The target is a DUF2383 domain-containing protein from Bacillota: MAHTDTVELLRECDAGTKMAVASIAEVLDKVHDAKLKNLLTESKEQHEKLGNAAHSQLKTLGSNEKDPSRIAKSMSWMKTNWKLGMNDTDGTVADLMTDGCNMGVKSLNKYLNQYGGADNTAKGICKELIFAEDHLRMDLREYL

The starting design is a 63-residue minibinder: NRRRRRLYYIERFLRLVAEFLRPVLEVIRESDDDDEEVREEVRAAVEFLAEEVREPLEFLRRQ

Predicted structure:
């Protein structure tokens, strides 16, 4: 069994959900449209659910969760604060979140390929997360 | 006053750059010189900053 691949894929999924949850949380109080706010809230909850699933699997395997990189968090923070500081609109929120979704889908697919020996549970969590990112991206289209 | 708004714009950007760089510098200071993961992350941070400065530089150039 490719234990290392399973652990590493789950760790990246866990880090990715933490980043997504933090990013959504950072913009929620700046969203004007109620539908957009609900949409982002639902996505945040879905990421939390998937993060909890990844965390539970990591605990079963005796491994520790992975926090997002401090540098990655700083880059996201700067981009968000600069863009929203310049243009505090739902269009800017949708633009920032769409960029995050595109980066997430790209990264998660790269990890899925890199850790191809991972078990089906880990791959399943990763694929559900990719789907959640794509779903959010599609829902954001009308706010761009 | 155009000059005051121009200085405010740049000052605000530079304040964000300073705050962005603080965690980057902490990671560098905490890391071993041979930490490949840290080198890759620092490279990504430099590329990010280069992209983010493009808009403020265009703003200044058009003045």
């Amino acid at each position: 069994m490719a234990h290392t691949d399973t652990v590493e894929l789950l760790r990246e999924c866990d880090a990715g959900t933490k980043m997504a949850v933090a990013s959504i949380a950072e913009v929620l109080d700046k969203v004007h449209d109620a539908k957009l706010k609900n949409l982002l809230t639902e996505s945040k909850e879905q990421h939390e659910k998937l993060g909890n699933a990844a965390h539970s699997q990591l605990k079963t395997l005796g491994s520790n969760e992975k926090d997002p990189s401090r540098i990655a968090k700083s880059m996201s923070w700067m981009k968000t604060n600069w863009k929203l500081g310049m243009n505090d609109t739902d269009g800017t929120v949708a633009d920032l979140m769409t960029d995050g979704c595109n980066m997430g889908v790209k990264s998660l697919n790269k990890y899925l390929n890199q850790y191809g020996g991972a078990d089906n549970t880990a791959k399943g969590i990763c694929k559900e997360l990719i789907f959640a990112e794509d779903h959010l991206r599609m829902d954001l289209r009308e706010y761009l | 006053n155009r000059r005051r708004r121009r200085l405010y714009y740049i000052e605000r950007f530079l304040r964000l750059v300073a705050e962005f760089l603080r965690p980057v510098l902490e990671v560098i200071r905490e890391s071993d010189d041979d930490d490949e993961e840290v080198r890759e992350e620092v490279r990504a941070a430099v590329e990010f900053l280069a992209e983010e400065v493009r808009e403020p530089l265009e703003f200044l150039r058009r003045q």

The site is a mostly helical stretch of the target, with Ser69, Arg70 and Ile71 at one end, Met75, Trp77 and Met78 in the middle, and Trp82, Gly85 and Met86 at the other end. The binder's first helix lays Tyr9, Phe13, Leu16 and Phe20 along it, and its second contributes Glu41, Phe48 and Glu55. All structures and changes in binding here come from computation, not measurement. Each trial alters the baseline, meaning the best design so far.

Per the model, trial 1, p.Phe13Leu/p.Leu16Val, probably lowers affinity. Both smaller side chains still reach the target's Trp82, but position 13 loses Met78, and position 16 trades Trp77 and Asn81 for Met78. Thinner hydrophobic coverage may be the cost, though neither swap is isolated.

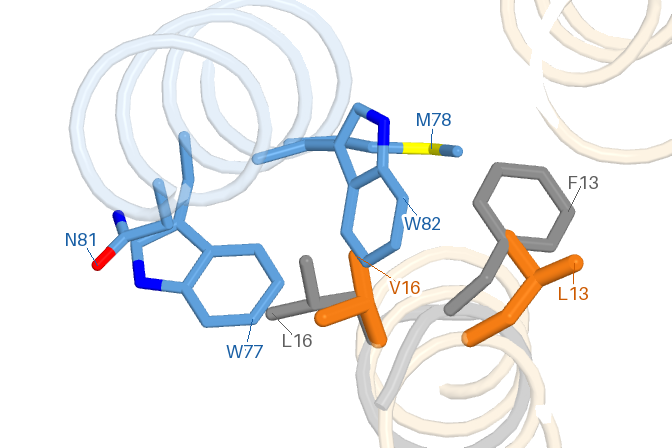
The swaps p.Phe13Leu/p.Leu16Val, with old side chains in gray, new ones in orange, and target Trp77, Met78, Asn81 and Trp82 in blue. Each close-up shows one of several predicted models, with close polar atoms joined by dashes; the text counts only contacts that most of the models share.

Applied to the starting binder in trial 2, p.Leu16Val/p.Glu41Gly is predicted to be highly detrimental to binding. Val16 gains the target's Met78 but gives up Asn81 and Trp82, while glycine cannot supply Glu41's hydrogen bond to target Ser69. Glycine may also loosen the second helix.

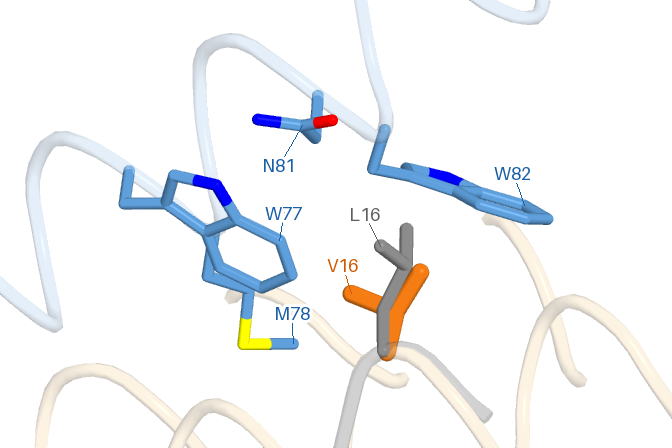
The swap p.Leu16Val beside target Trp77, Met78, Asn81 and Trp82.

The way I see it, trial 3, p.Tyr9His, is a predicted gain for binding. Histidine keeps the target's Met86 but leaves Trp82, which now meets the binder's Pro56 and hydrogen-bonds to its Glu55. Perhaps the smaller ring lets the second helix approach. This design becomes the baseline.

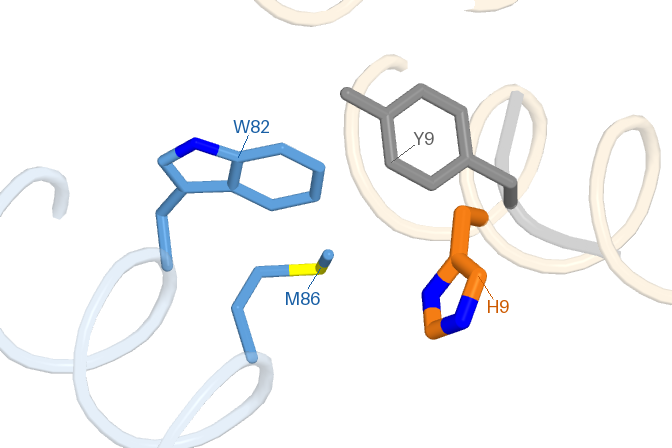
The swap p.Tyr9His beside target Trp82 and Met86.

Per the model, trial 4, p.Phe13His/p.Leu49Met, probably lowers affinity sharply. In the baseline, Phe13 rests against the target's Met78 and Trp82, and Leu49 grazes Met78. The variant cannot be placed reliably, so its contacts are unknown. A polar ring may suit this greasy patch poorly.

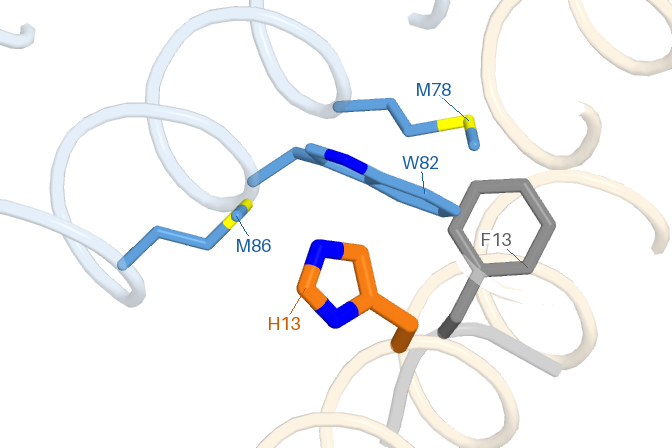
The swap p.Phe13His with target Met78, Trp82 and Met86.

In trial 5, p.Phe20Ile/p.Ala45Gly is predicted to be very harmful to binding. Phe20 ordinarily covers the target's Ser74, Met75 and Met78, while Ala45 brushes Ile71 and Met75. Again no trustworthy arrangement emerges, so a lost aromatic surface and a floppier second helix are only plausible explanations.

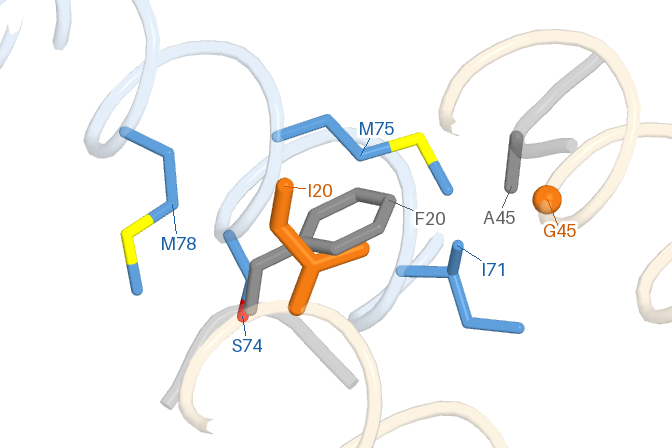
The swaps p.Phe20Ile/p.Ala45Gly with target Ile71, Ser74, Met75 and Met78.

As I read the prediction, trial 6, p.Glu55Asn, is a loss for binding. Glu55 forms a salt bridge with the target's Lys83 and both contacts and hydrogen-bonds to Trp82. The shorter, neutral asparagine only skims Trp82, and binder Arg12 slips off that ring too. Charge, reach or both seem useful here.

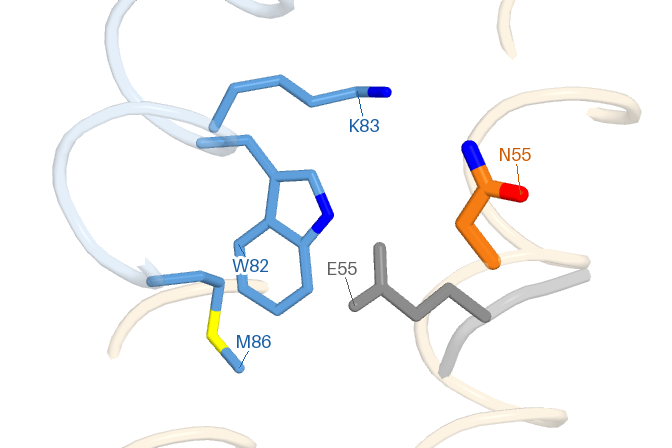
The swap p.Glu55Asn near target Trp82, Lys83 and Met86.

According to the model, trial 7, p.Arg12Tyr/p.Leu49Ile, probably lowers affinity. Tyrosine preserves arginine's contacts with the target's Trp82, Gly85 and Asn81 backbone, and binder Ile49 and Leu16 settle against target Met78. However, binder Glu55 and Phe59 both leave Trp82, which may outweigh the added packing.

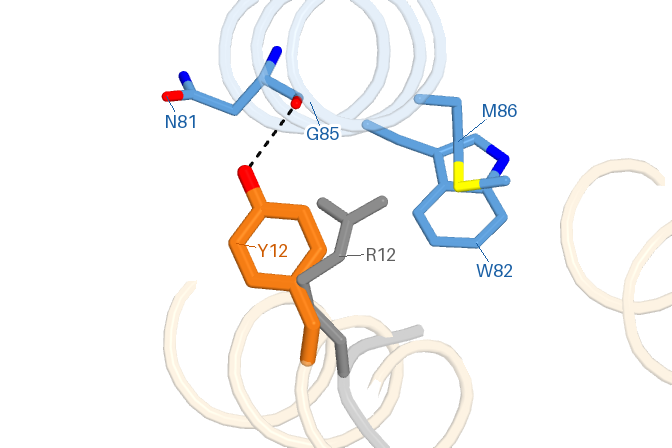
The swap p.Arg12Tyr near target Asn81, Trp82, Gly85 and Met86.

Applied to the baseline in trial 8, p.Glu41Arg/p.Glu52Val is predicted to be strongly detrimental to binding. Arg41 retains the hydrogen bond to target Ser69 and adds packing there and on Ile71, while position 52 stays marginal. Binder Phe59 loses the target's Trp82 and Met86, and Glu55 loses its packing against Trp82. Removing two negative charges may also hurt at a site bearing arginine and lysines.

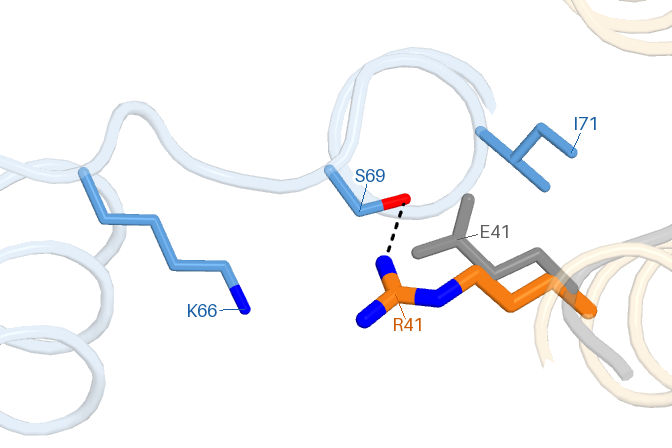
The swap p.Glu41Arg beside target Lys66, Ser69 and Ile71.

To my eye, trial 9, p.Glu30Arg, is a large predicted loss for binding. Glu30, on the first helix, pairs with the target's Arg70. Arginine finds no lasting partner, and binder Val27 loses Arg70 as well. This lone swap suggests that an attraction has become a repulsion.

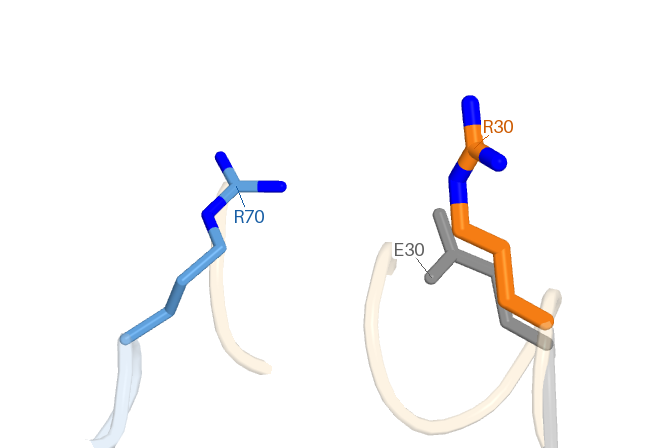
The swap p.Glu30Arg with target Arg70.

Per the model, trial 10, p.Val46Glu/p.Pro56Ala, probably boosts affinity. Position 46 has no stable target contact before or after, and Ala56 meets target Trp82 as proline did. Binder His9 loses target Met86 and Glu55 loses Trp82, so the contacts do not explain the gain. Replacing proline may steady the second helix, but either swap could be responsible. Both enter the baseline.

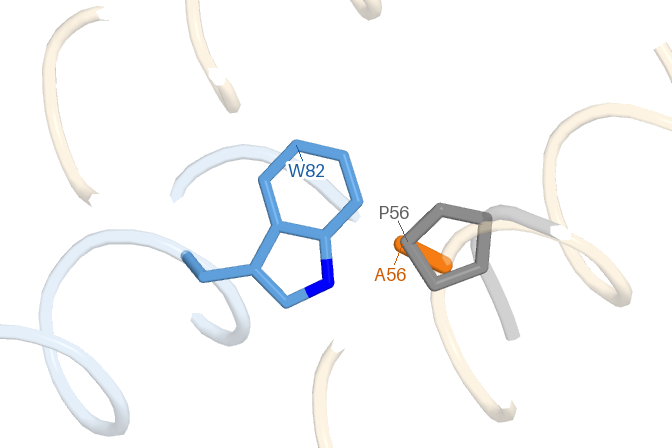
The swap p.Pro56Ala beside target Trp82.

In trial 11, p.Glu52Ile is predicted to be neutral for binding. Glutamate only grazes the target's Met78, Lys79 and Trp82, whereas isoleucine sits against Met78 and Trp82. Extra contact evidently need not improve a design, and the swap is not kept.

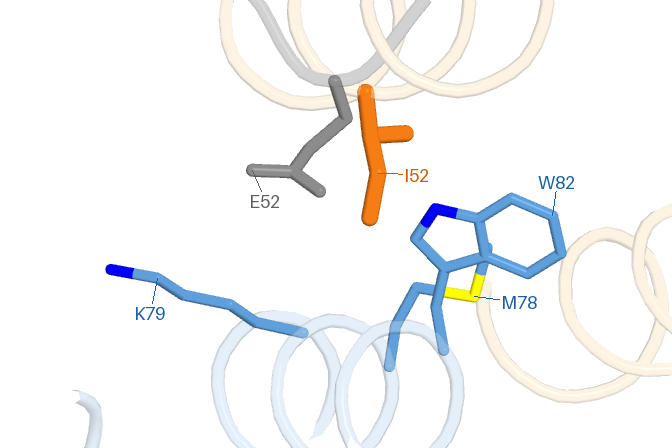
The swap p.Glu52Ile near target Met78, Lys79 and Trp82.

The way I read the computation, trial 12, p.Val42Ile, is a non-event for binding. Either side chain makes only glancing contact from the second helix to the target's Ile71, so the extra carbon seems to add little. The baseline keeps valine.

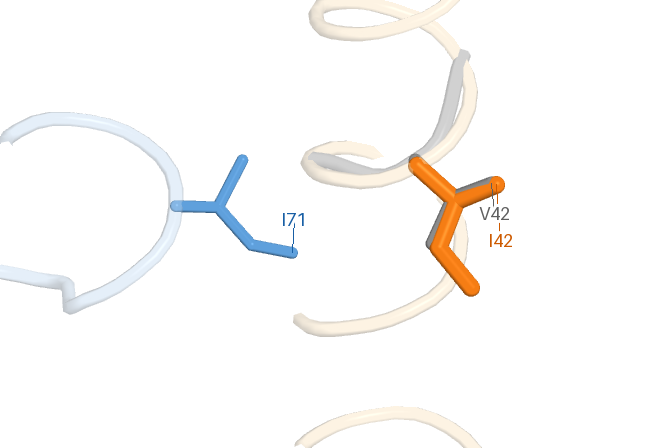
The swap p.Val42Ile with target Ile71.

Per the model, trial 13, p.Ala45Trp, probably lowers affinity greatly. Tryptophan presses against the target's Ile71 and Met75, which alanine merely brushes. Those added contacts do not account for the loss, though so large a ring may crowd the interface.

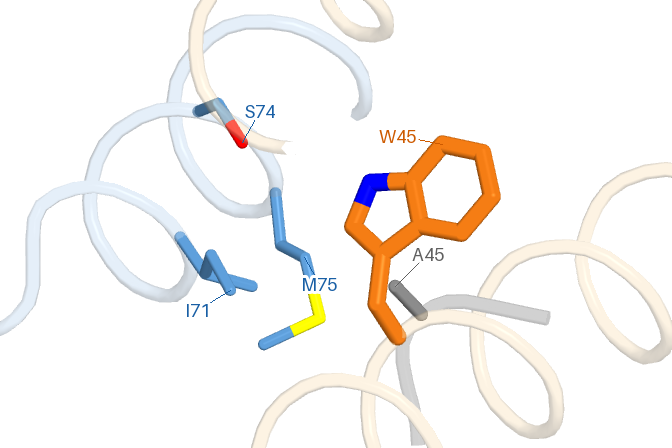
The swap p.Ala45Trp beside target Ile71, Ser74 and Met75.

Applied to the first helix in trial 14, p.Val17Asn/p.Glu26Gln is predicted to be severely detrimental to binding. Only faint contacts vanish, Val17's with target Met78 and Glu26's with target Arg70. Asparagine might disturb the binder's fold, or the lost charge might weaken attraction to Arg70.

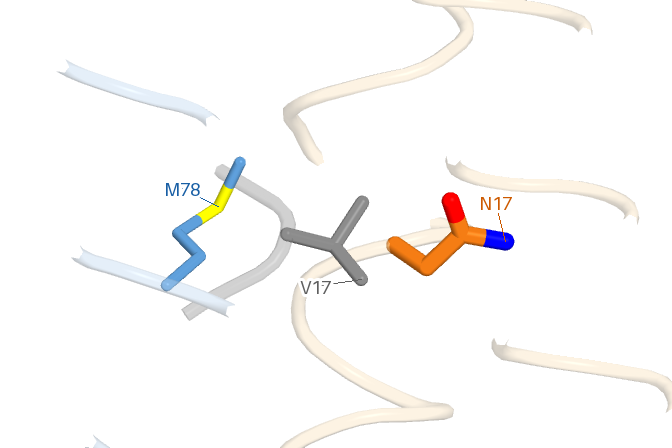
The swap p.Val17Asn near target Met78.

As I see it, trial 15, p.His9Leu/p.Glu41His, is a computed loss for binding. Leu9 hardly reaches the target's Trp82, and His41 lies against target Ser69 and Ile71 without glutamate's hydrogen bond. Binder Arg12 and Phe59 lose packing around Trp82, and a new salt bridge from binder Glu37 to target Lys66 apparently cannot compensate.

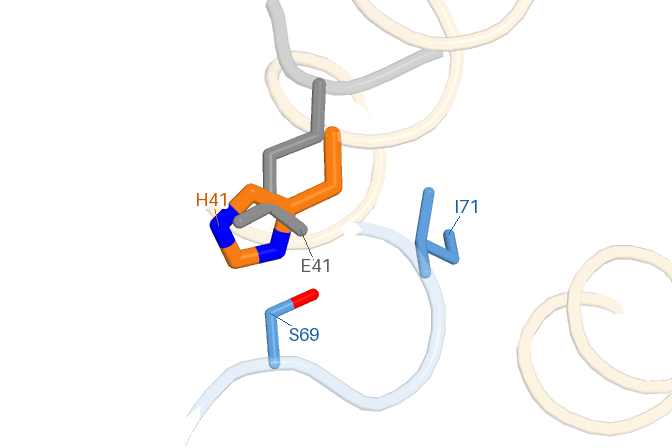
The swap p.Glu41His with target Ser69 and Ile71.

Per the model, trial 16, p.Arg12Leu/p.Val42Ile, probably boosts affinity. Leu12 gives up the hydrogen bond to the target's Asn81 backbone but keeps Trp82 and Gly85. Binder His9 now rests on Trp82 and hydrogen-bonds to the Gly85 backbone. Ile42 still only skims target Ile71 and was neutral alone, so leucine is the likelier cause. Both swaps are kept.

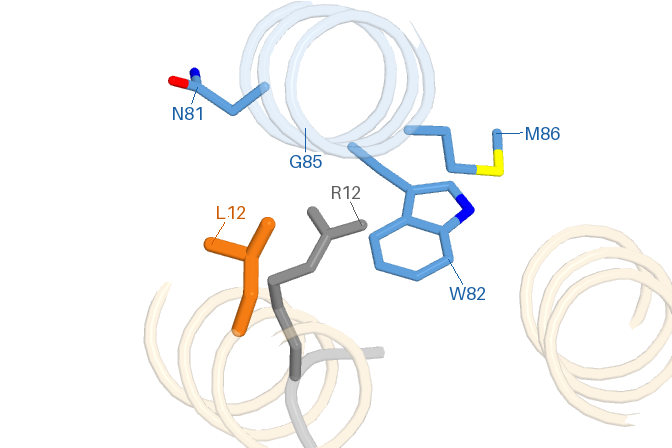
The swap p.Arg12Leu beside target Asn81, Trp82, Gly85 and Met86.

The best design overall carries p.Tyr9His/p.Arg12Leu/p.Val42Ile/p.Val46Glu/p.Pro56Ala and is predicted to bind far better than the start: NRRRRRLYHIELFLRLVAEFLRPVLEVIRESDDDDEEVREEIRAAEEFLAEEVREALEFLRRQ

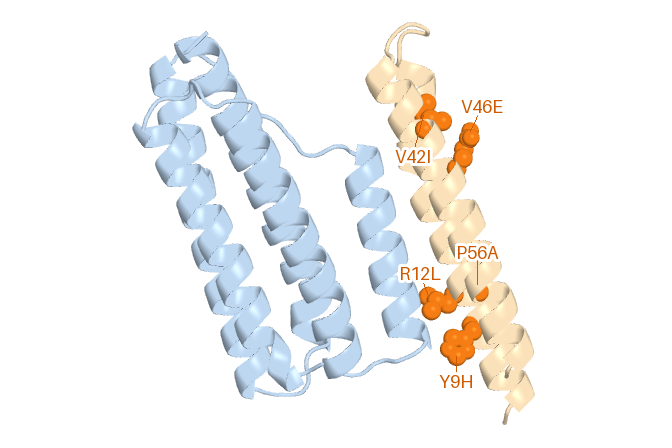
The final complex, with the target in pale blue, the binder in pale orange, and side chains that differ from the start as orange spheres.

Against this target, the predictions favor a hydrophobic binder face with polar partners at its edges. In the middle, binder Phe13, Leu16, Phe20 and Phe48 cover the target's Met75, Trp77, Met78 and Trp82. Every trial that shrinks one of the first three fares worse, although each includes a second swap. Near target Trp82 and Gly85, the favored combination is histidine at binder position 9, leucine at 12, alanine at 56 and phenylalanine at 59, with glutamate preferred to asparagine at 55. At the other end, the predictions favor binder Glu30 opposite target Arg70, valines at 24 and 27 against target Ile71 and, less certainly, Glu41 beside target Ser69.

They argue against a positive charge at binder position 30 and a bulky ring at 45. On the weaker evidence of paired swaps, they also discourage polar residues at 13 or 17 and glycine in the second helix. Added packing alone is no reason to expect tighter binding, especially when contacts with the target's Trp82 or Arg70 are given up in exchange.